Side-chain changes in a minibinder against a bacterial PAS domain

The target, from a bacterial PAS domain-containing protein: MAQKDVEVILMRQLASYLAMPIFLVDPAGNLLFYNEPAEALLGRRYDETGEMPIEEWSAIFVPVDESGAPFPPEDLPLAVALQKRRAAHRALWIRGFDGEFRRVNTTAFPLEGQGGRHLGAIALFWEGPET

The starting design, a 76-residue minibinder: SREKAAVRFFLGNLRNLIRRLRAEAAGDPEIAAALDRLEREVSRYLENGDLTPEAALYSLKEFAFLIGIYARRRAQ

Predicted complex (target, then binder):
Amino acid sequence: MAQKDVEVILMRQLASYLAMPIFLVDPAGNLLFYNEPAEALLGRRYDETGEMPIEEWSAIFVPVDESGAPFPPEDLPLAVALQKRRAAHRALWIRGFDGEFRRVNTTAFPLEGQGGRHLGAIALFWEGPET
Amino acid sequence: SREKAAVRFFLGNLRNLIRRLRAEAAGDPEIAAALDRLEREVSRYLENGDLTPEAALYSLKEFAFLIGIYARRRAQ
């Protein structure tokens, strides 16, 4: 059984305390955890889905711009955080498990362990004004 | 506690990200100053041991706000 890094375990615990929708992904982009506010936004509880491969969750949430056009995958905030190892922000529309699109502000940034080791990324989502 | 350990790890990681964005934002004095202020606040939490979920959420929201502004200005 693969052992998760203590830093990832701590980040999952922190996300569970926060009142803001949060995704936690591994270096490959697989969804490791999403917290209760994110469950409300997406329409499905984490205890029902568990971890999800990137190809599964990306096919459900279908990020688009305000015209309904897909973003290039490399421009999505999580992709920038994972691939370019820097923070990124964008307003975009995502589809929930109910099939409804919602405008969300999304910010993602890389998570690093000791010595700059790549642990994955965290994304925050919220509705309403960007600030 | 596990809660304090989680907050400490997060704030340390966030502080590193603030510093990276600060370096990128050197040409934008307003953003640079705001990032310097946020870095000082995060450093104070870490130094004083004021390691609460509320401090983490506040710091996270402030950083997300600044990234949003910076991203919009770069797109101009």

The site combines a target helix, bearing Leu10, Met11, Leu14 and Tyr17, with strands bearing His89, Phe109, Leu124 and Trp126. The binder lays its first and third helices across this largely nonpolar surface and forms salt bridges to target Glu112 and Glu130.

All structures and binding effects here are computed, not measured. Each design is compared with the parent sequence, meaning the best so far, and its mutations are dropped unless it takes that place.

1. F9K and A56L alter both contacting helices. Binder Phe9 rests on target Glu7 and Met11, and binder Ala56 on target Leu14. The pair is predicted to weaken binding. No reliable pose emerges, so the cause is uncertain: lysine may replace the ring poorly, or leucine may crowd the interface.

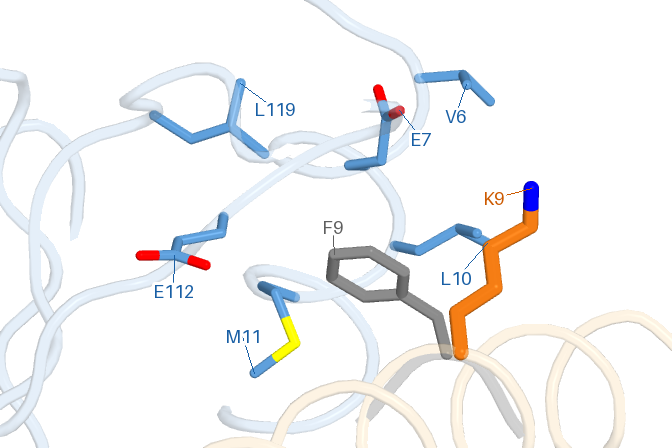
F9K laid onto the parent's pose, with the old side chain gray, the new one orange and target residues, including Glu7 and Met11, blue. Here and below, any dashes link polar atoms that lie close in one sampled model; the text follows the consensus of the predictions, so the two can differ.

2. G68I adds a branched side chain to the third helix, where glycine only grazes target His89. Predicted binding weakens. The binder cannot be placed with confidence, so a lack of room for isoleucine is only a guess.

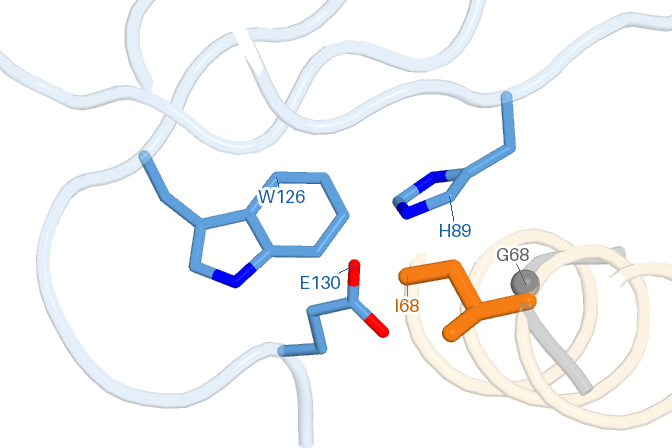
G68I laid onto the parent's pose, near target His89, Trp126 and Glu130.

3. E3K reverses a charge beside target Tyr17, while A64V enlarges an alanine lying against target Thr107 and Trp126. Together they are predicted to weaken binding. There is no dependable pose to inspect, though valine's bulk and poor fit to helices could contribute.

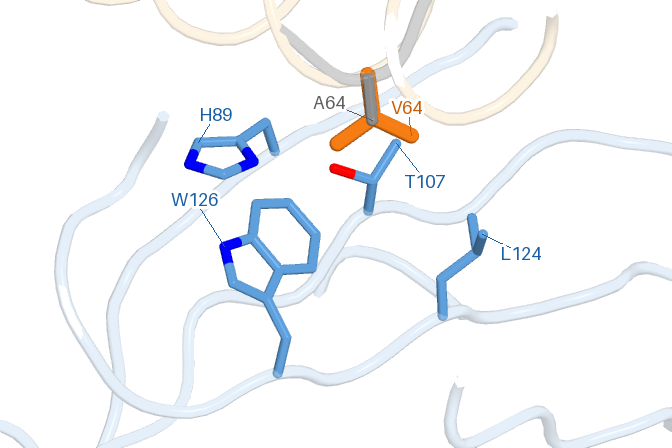
A64V laid onto the parent's pose, near target Thr107, Leu124 and Trp126.

4. F10W and L17N change the first helix. Binder Phe10 contacts target Met11, Leu14 and Phe109, and binder Leu17 meets target Phe109 and Pro110. This design is predicted to strengthen binding greatly and becomes the parent sequence. The tryptophan hydrogen bonds to the backbone of target Met11 and reaches target Ile122. The asparagine keeps leucine's neighbours and adds a hydrogen bond to the backbone of target Pro110. This comparison alone cannot divide the credit.

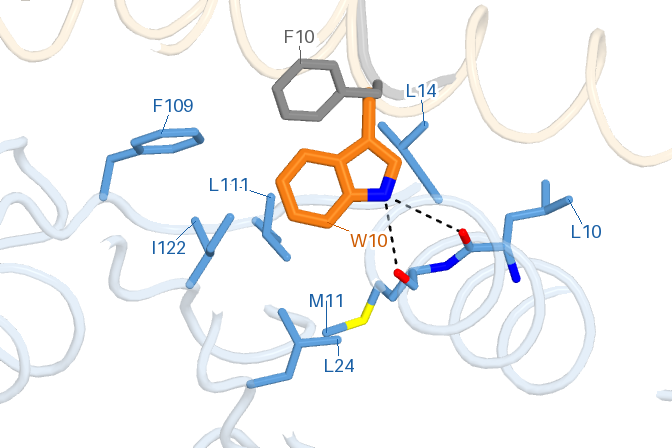
F10W among target Met11, Leu14, Phe109 and Ile122.

5. R2Y replaces an arginine touching target Gln13, and A64G removes the methyl group facing target Thr107 and Trp126. Predicted binding falls sharply. Tyrosine keeps the arginine's contact, but glycine scarcely reaches either of its partners. It may leave a gap or loosen the helix in this setting.

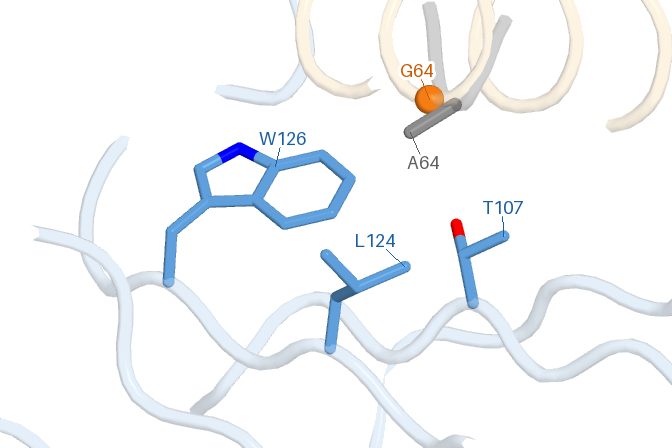
A64G beside target Thr107, Leu124 and Trp126.

6. W10I, F63W and F65Q exchange three aromatic residues. Binder Trp10 contacts target Met11, Leu14 and Ile122; binder Phe63 meets target Ala87 and Phe109; binder Phe65 touches target Thr131. The combination is predicted to weaken binding. Isoleucine lacks the hydrogen bond to target Met11, the new tryptophan keeps the same partners, and glutamine finds no lasting contact. Reduced aromatic packing is a possible cause.

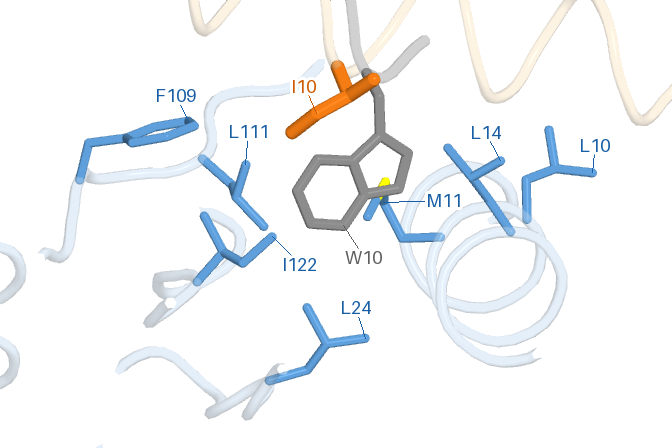
W10I among target Met11, Leu14, Phe109 and Ile122.

7. F63R puts a charge in place of the third-helix ring lying on target Ala87 and Phe109. Much weaker binding is predicted. No trustworthy pose results, but these nonpolar neighbours probably offer arginine little compensation for shedding water.

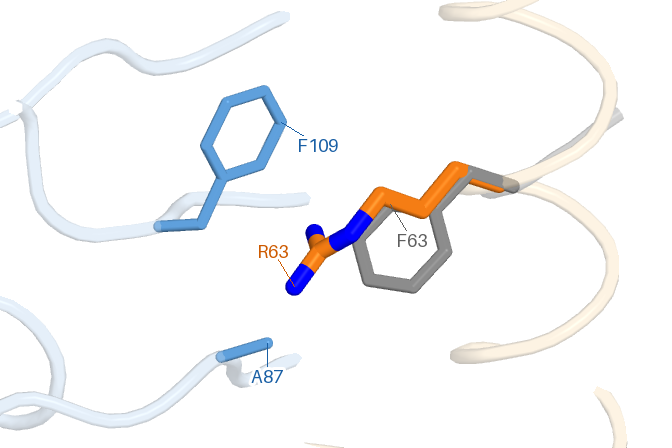
F63R with target Ala87 and Phe109.

8. R2N, E3L and A64G alter residues that touch, respectively, target Gln13, Tyr17, and Thr107 with Trp126. The design is predicted to weaken binding greatly. Leucine keeps the contact with target Tyr17, while asparagine and glycine only brush the target. Binder Arg74 also comes near target Arg86, so repulsion may compound the thinner packing.

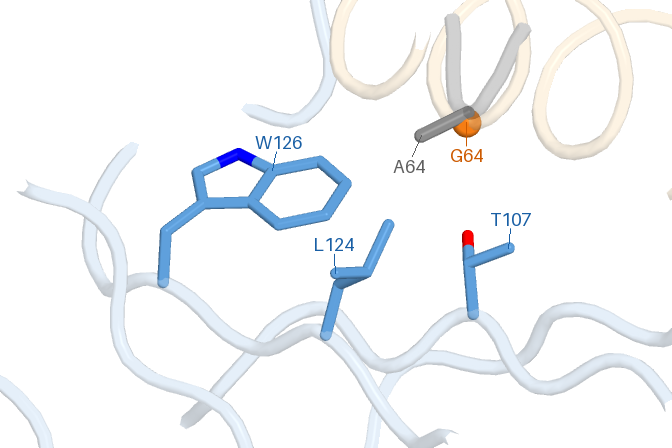
A64G with target Thr107, Leu124 and Trp126.

9. A6R lengthens a small first-helix residue nestled against target Leu10 and Leu14. Predicted binding drops steeply. The binder adopts a different pose, with arginine against target Trp126 and hydrogen bonded to the backbone of target Glu127. The original arrangement probably cannot house so long a charged side chain.

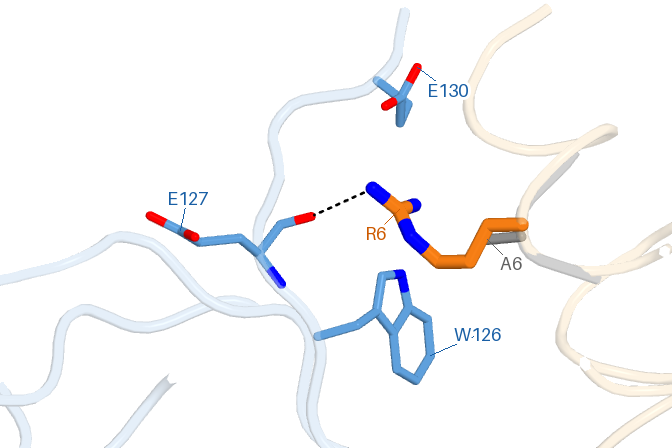
A6R with the old binder laid onto the new pose, near target Trp126, Glu127 and Glu130.

10. W10F restores phenylalanine where tryptophan hydrogen bonds to target Met11 and touches target Leu14 and Ile122. The mutation is predicted to strengthen binding, giving a new parent sequence. The smaller ring sits on target Leu14 and Phe109, and its fit may outweigh the lost bond. Only L17N now separates the parent sequence from the start, so that mutation accounts for the net predicted gain.

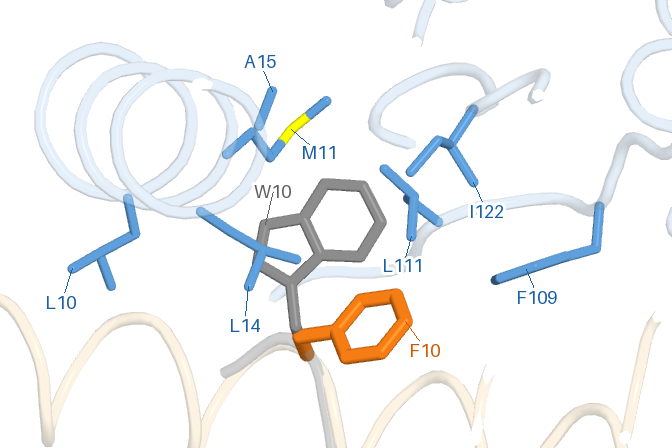
W10F among target Met11, Leu14, Phe109 and Ile122.

11. F10Y, N13I and R20H run along the first helix. Binder Phe10 contacts target Leu14 and Phe109, binder Asn13 touches target Leu111 and bonds to the backbone of target Glu112, and binder Arg20 pairs with that glutamate's charge. A large loss of binding is predicted. Tyrosine and isoleucine preserve the packing partners, but the hydrogen bond and salt bridge vanish. Those losses may matter, as may tyrosine's hydroxyl in nonpolar surroundings.

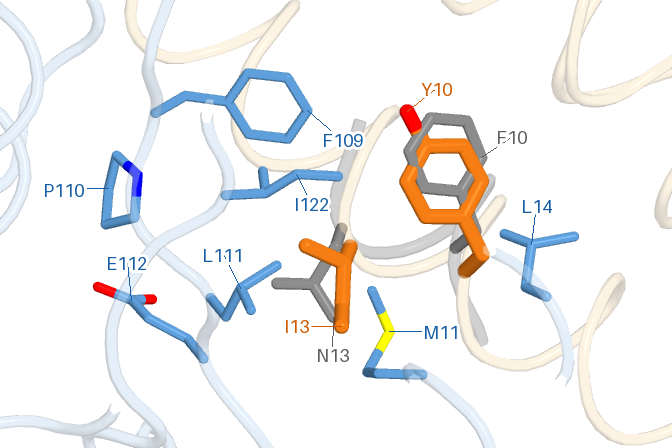
F10Y and N13I near target Leu14, Phe109, Leu111 and Glu112.

12. N13Q adds one methylene to the asparagine that meets target Leu111 and the backbone of target Glu112. It is predicted to weaken binding greatly. Glutamine retains both interactions, so its own contacts do not explain the result. Binder Phe9 loses touch with target Leu119, hinting that the extra length disturbs nearby packing.

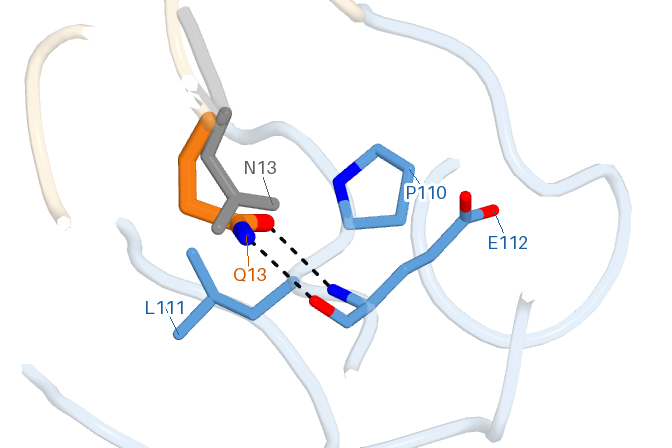
N13Q beside target Pro110, Leu111 and Glu112.

13. R2Y changes the arginine on target Gln13, and I69E changes a third-helix residue with no persistent target contact. Predicted binding is essentially unchanged, and the parent sequence stays. Tyrosine skims target Leu10 and Gln13, while glutamate finds no partner. Neither position seems to contribute much.

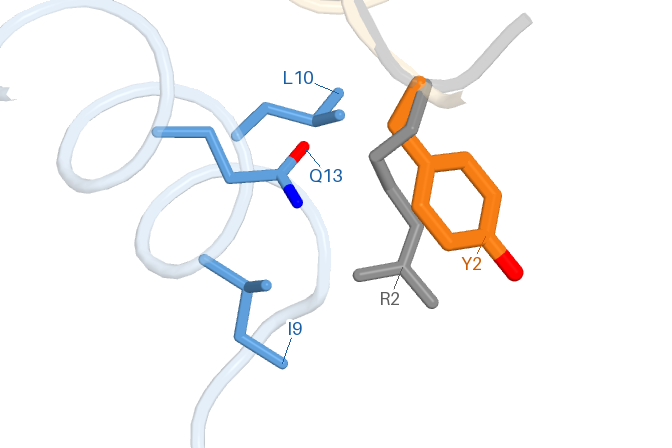
R2Y near target Ile9, Leu10 and Gln13.

14. A6K replaces the alanine against target Leu10 and Leu14. Binding is predicted to be far weaker. Lysine touches target Leu10 and Gln13 but misses Leu14, and binder Arg2 and Phe9 each lose a contact. As with arginine, a long charged side chain appears ill suited to this close nonpolar approach.

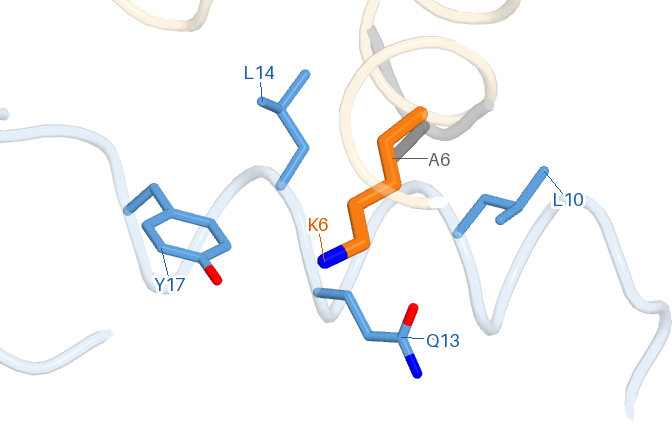
A6K among target Leu10, Gln13, Leu14 and Tyr17.

15. E24K, L57M and I67R come together. Binder Glu24 forms a salt bridge with target Arg86, binder Leu57 touches target Met20, and binder Ile67 covers target Ala87, Ala88 and His89. The set is predicted to weaken binding severely. Methionine reaches target Leu18 and Met20, but both new positive charges lie near target Arg86. Trading attraction for repulsion is a likely cause.

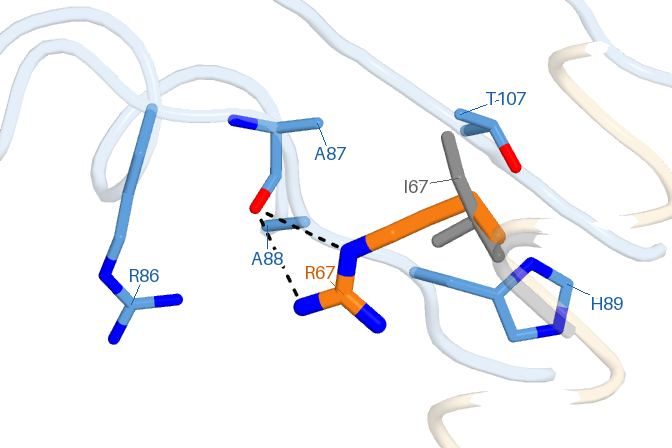
I67R near target Arg86, Ala87, Ala88 and His89.

16. F63R returns in the current parent sequence, again replacing the ring on target Ala87 and Phe109. Predicted binding weakens greatly. Arginine makes no stable contact, while binder Ala64 parts from target Trp126 and binder Ile67 from target Ala88. The ring may help seat this stretch of helix.

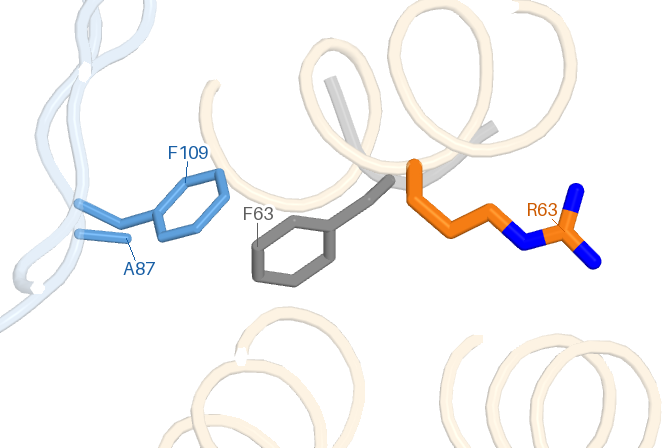
F63R beside target Ala87 and Phe109.

17. R2Y, L60A and A64G are combined. Binder Arg2 touches target Gln13, binder Leu60 lies on target Phe109 and Leu124, and binder Ala64 faces target Thr107 and Trp126. The design is predicted to strengthen binding, and all three mutations enter the parent sequence. Tyrosine and alanine make only glancing contacts, but the glycine backbone hydrogen bonds to target His89, and binder Phe10 gains target Ile122 and Leu124. A few other contacts lapse. Designs 5 and 8 carried the same glycine alongside binder Leu60 and Trp10, so smaller residues at those positions may let the binder settle differently.

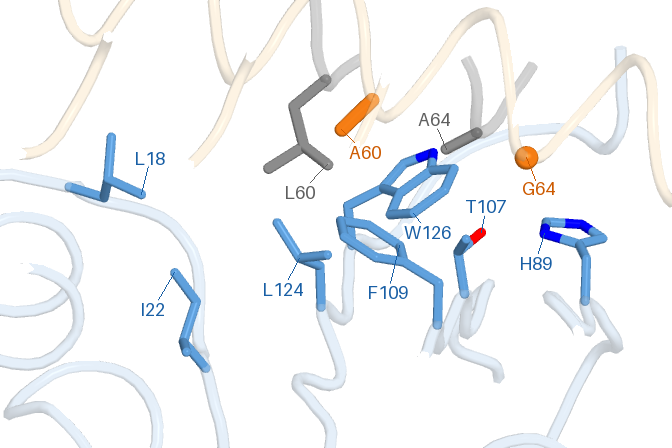
A64G and L60A among target His89, Thr107, Phe109, Leu124 and Trp126.

18. Y2N swaps a ring that lightly touches target Leu10 and Gln13 for a small amide. Predicted binding holds level, so the parent sequence is retained. Asparagine rests against target Gln13, a contact that seems to count for little.

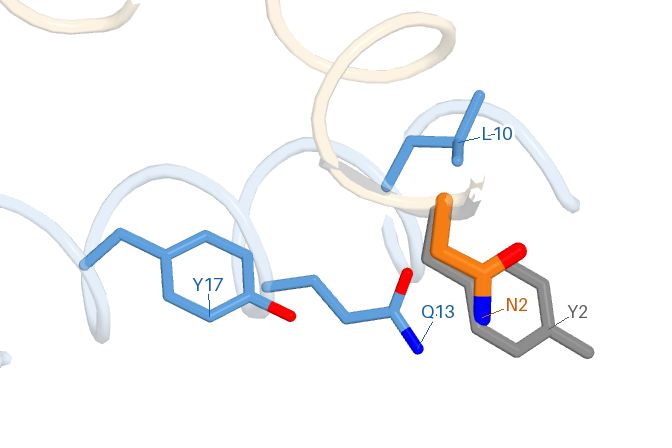
Y2N near target Leu10, Gln13 and Tyr17.

19. F9H changes the ring that contacts target Glu7, Met11, Glu112 and Leu119. It is predicted to weaken binding greatly. No reliable pose is available, but the smaller, more polar histidine plausibly covers this patch less well.

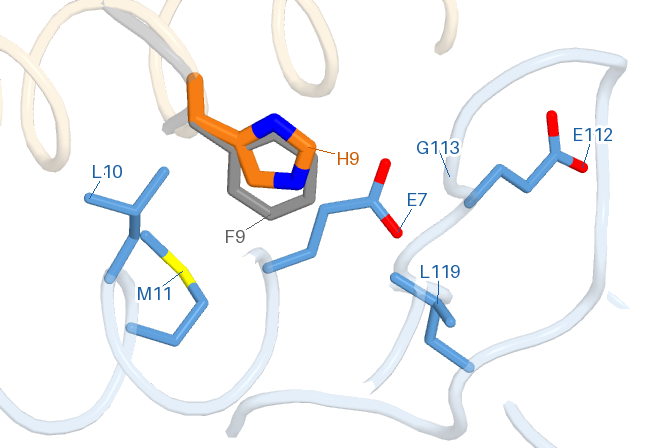
F9H laid onto the parent's pose, near target Glu7, Met11, Glu112 and Leu119.

Design 17 is the best overall. It carries R2Y, L17N, L60A and A64G, has a confidently modelled interface, and is predicted to bind far more strongly than the start.

Its sequence: SYEKAAVRFFLGNLRNNIRRLRAEAAGDPEIAAALDRLEREVSRYLENGDLTPEAALYSAKEFGFLIGIYARRRAQ

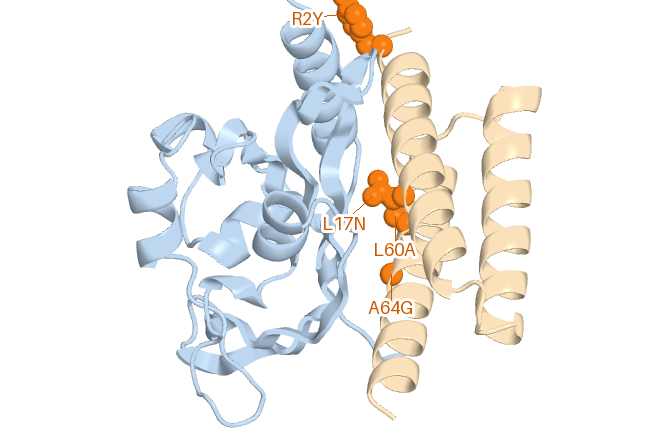
The final complex, with the target pale blue, the binder pale orange and side chains that differ from the start as orange spheres.

On the binder's first helix, the predictions favor a small Ala6 against target Leu10 and Leu14, and phenylalanines at positions 9 and 10 over the nonpolar surface around target Met11 and Phe109. They also favor short amides, binder Asn13 and Asn17, bonded to the backbones of target Glu112 and Pro110. Binder Arg20 and Glu24 complement target Glu112 and Arg86, though neither is tested alone. Binder position 2 tolerates varied side chains.

On the third helix, the predictions favor binder Phe63 and, less certainly, Ile67 near target Ala87. Binder Ala60 and Gly64 are favored in combination, with the backbone reaching target His89. They argue against long charged residues at binder position 6, polar replacements at 9, a longer amide at 13, arginine at 63, and added positive charge near target Arg86.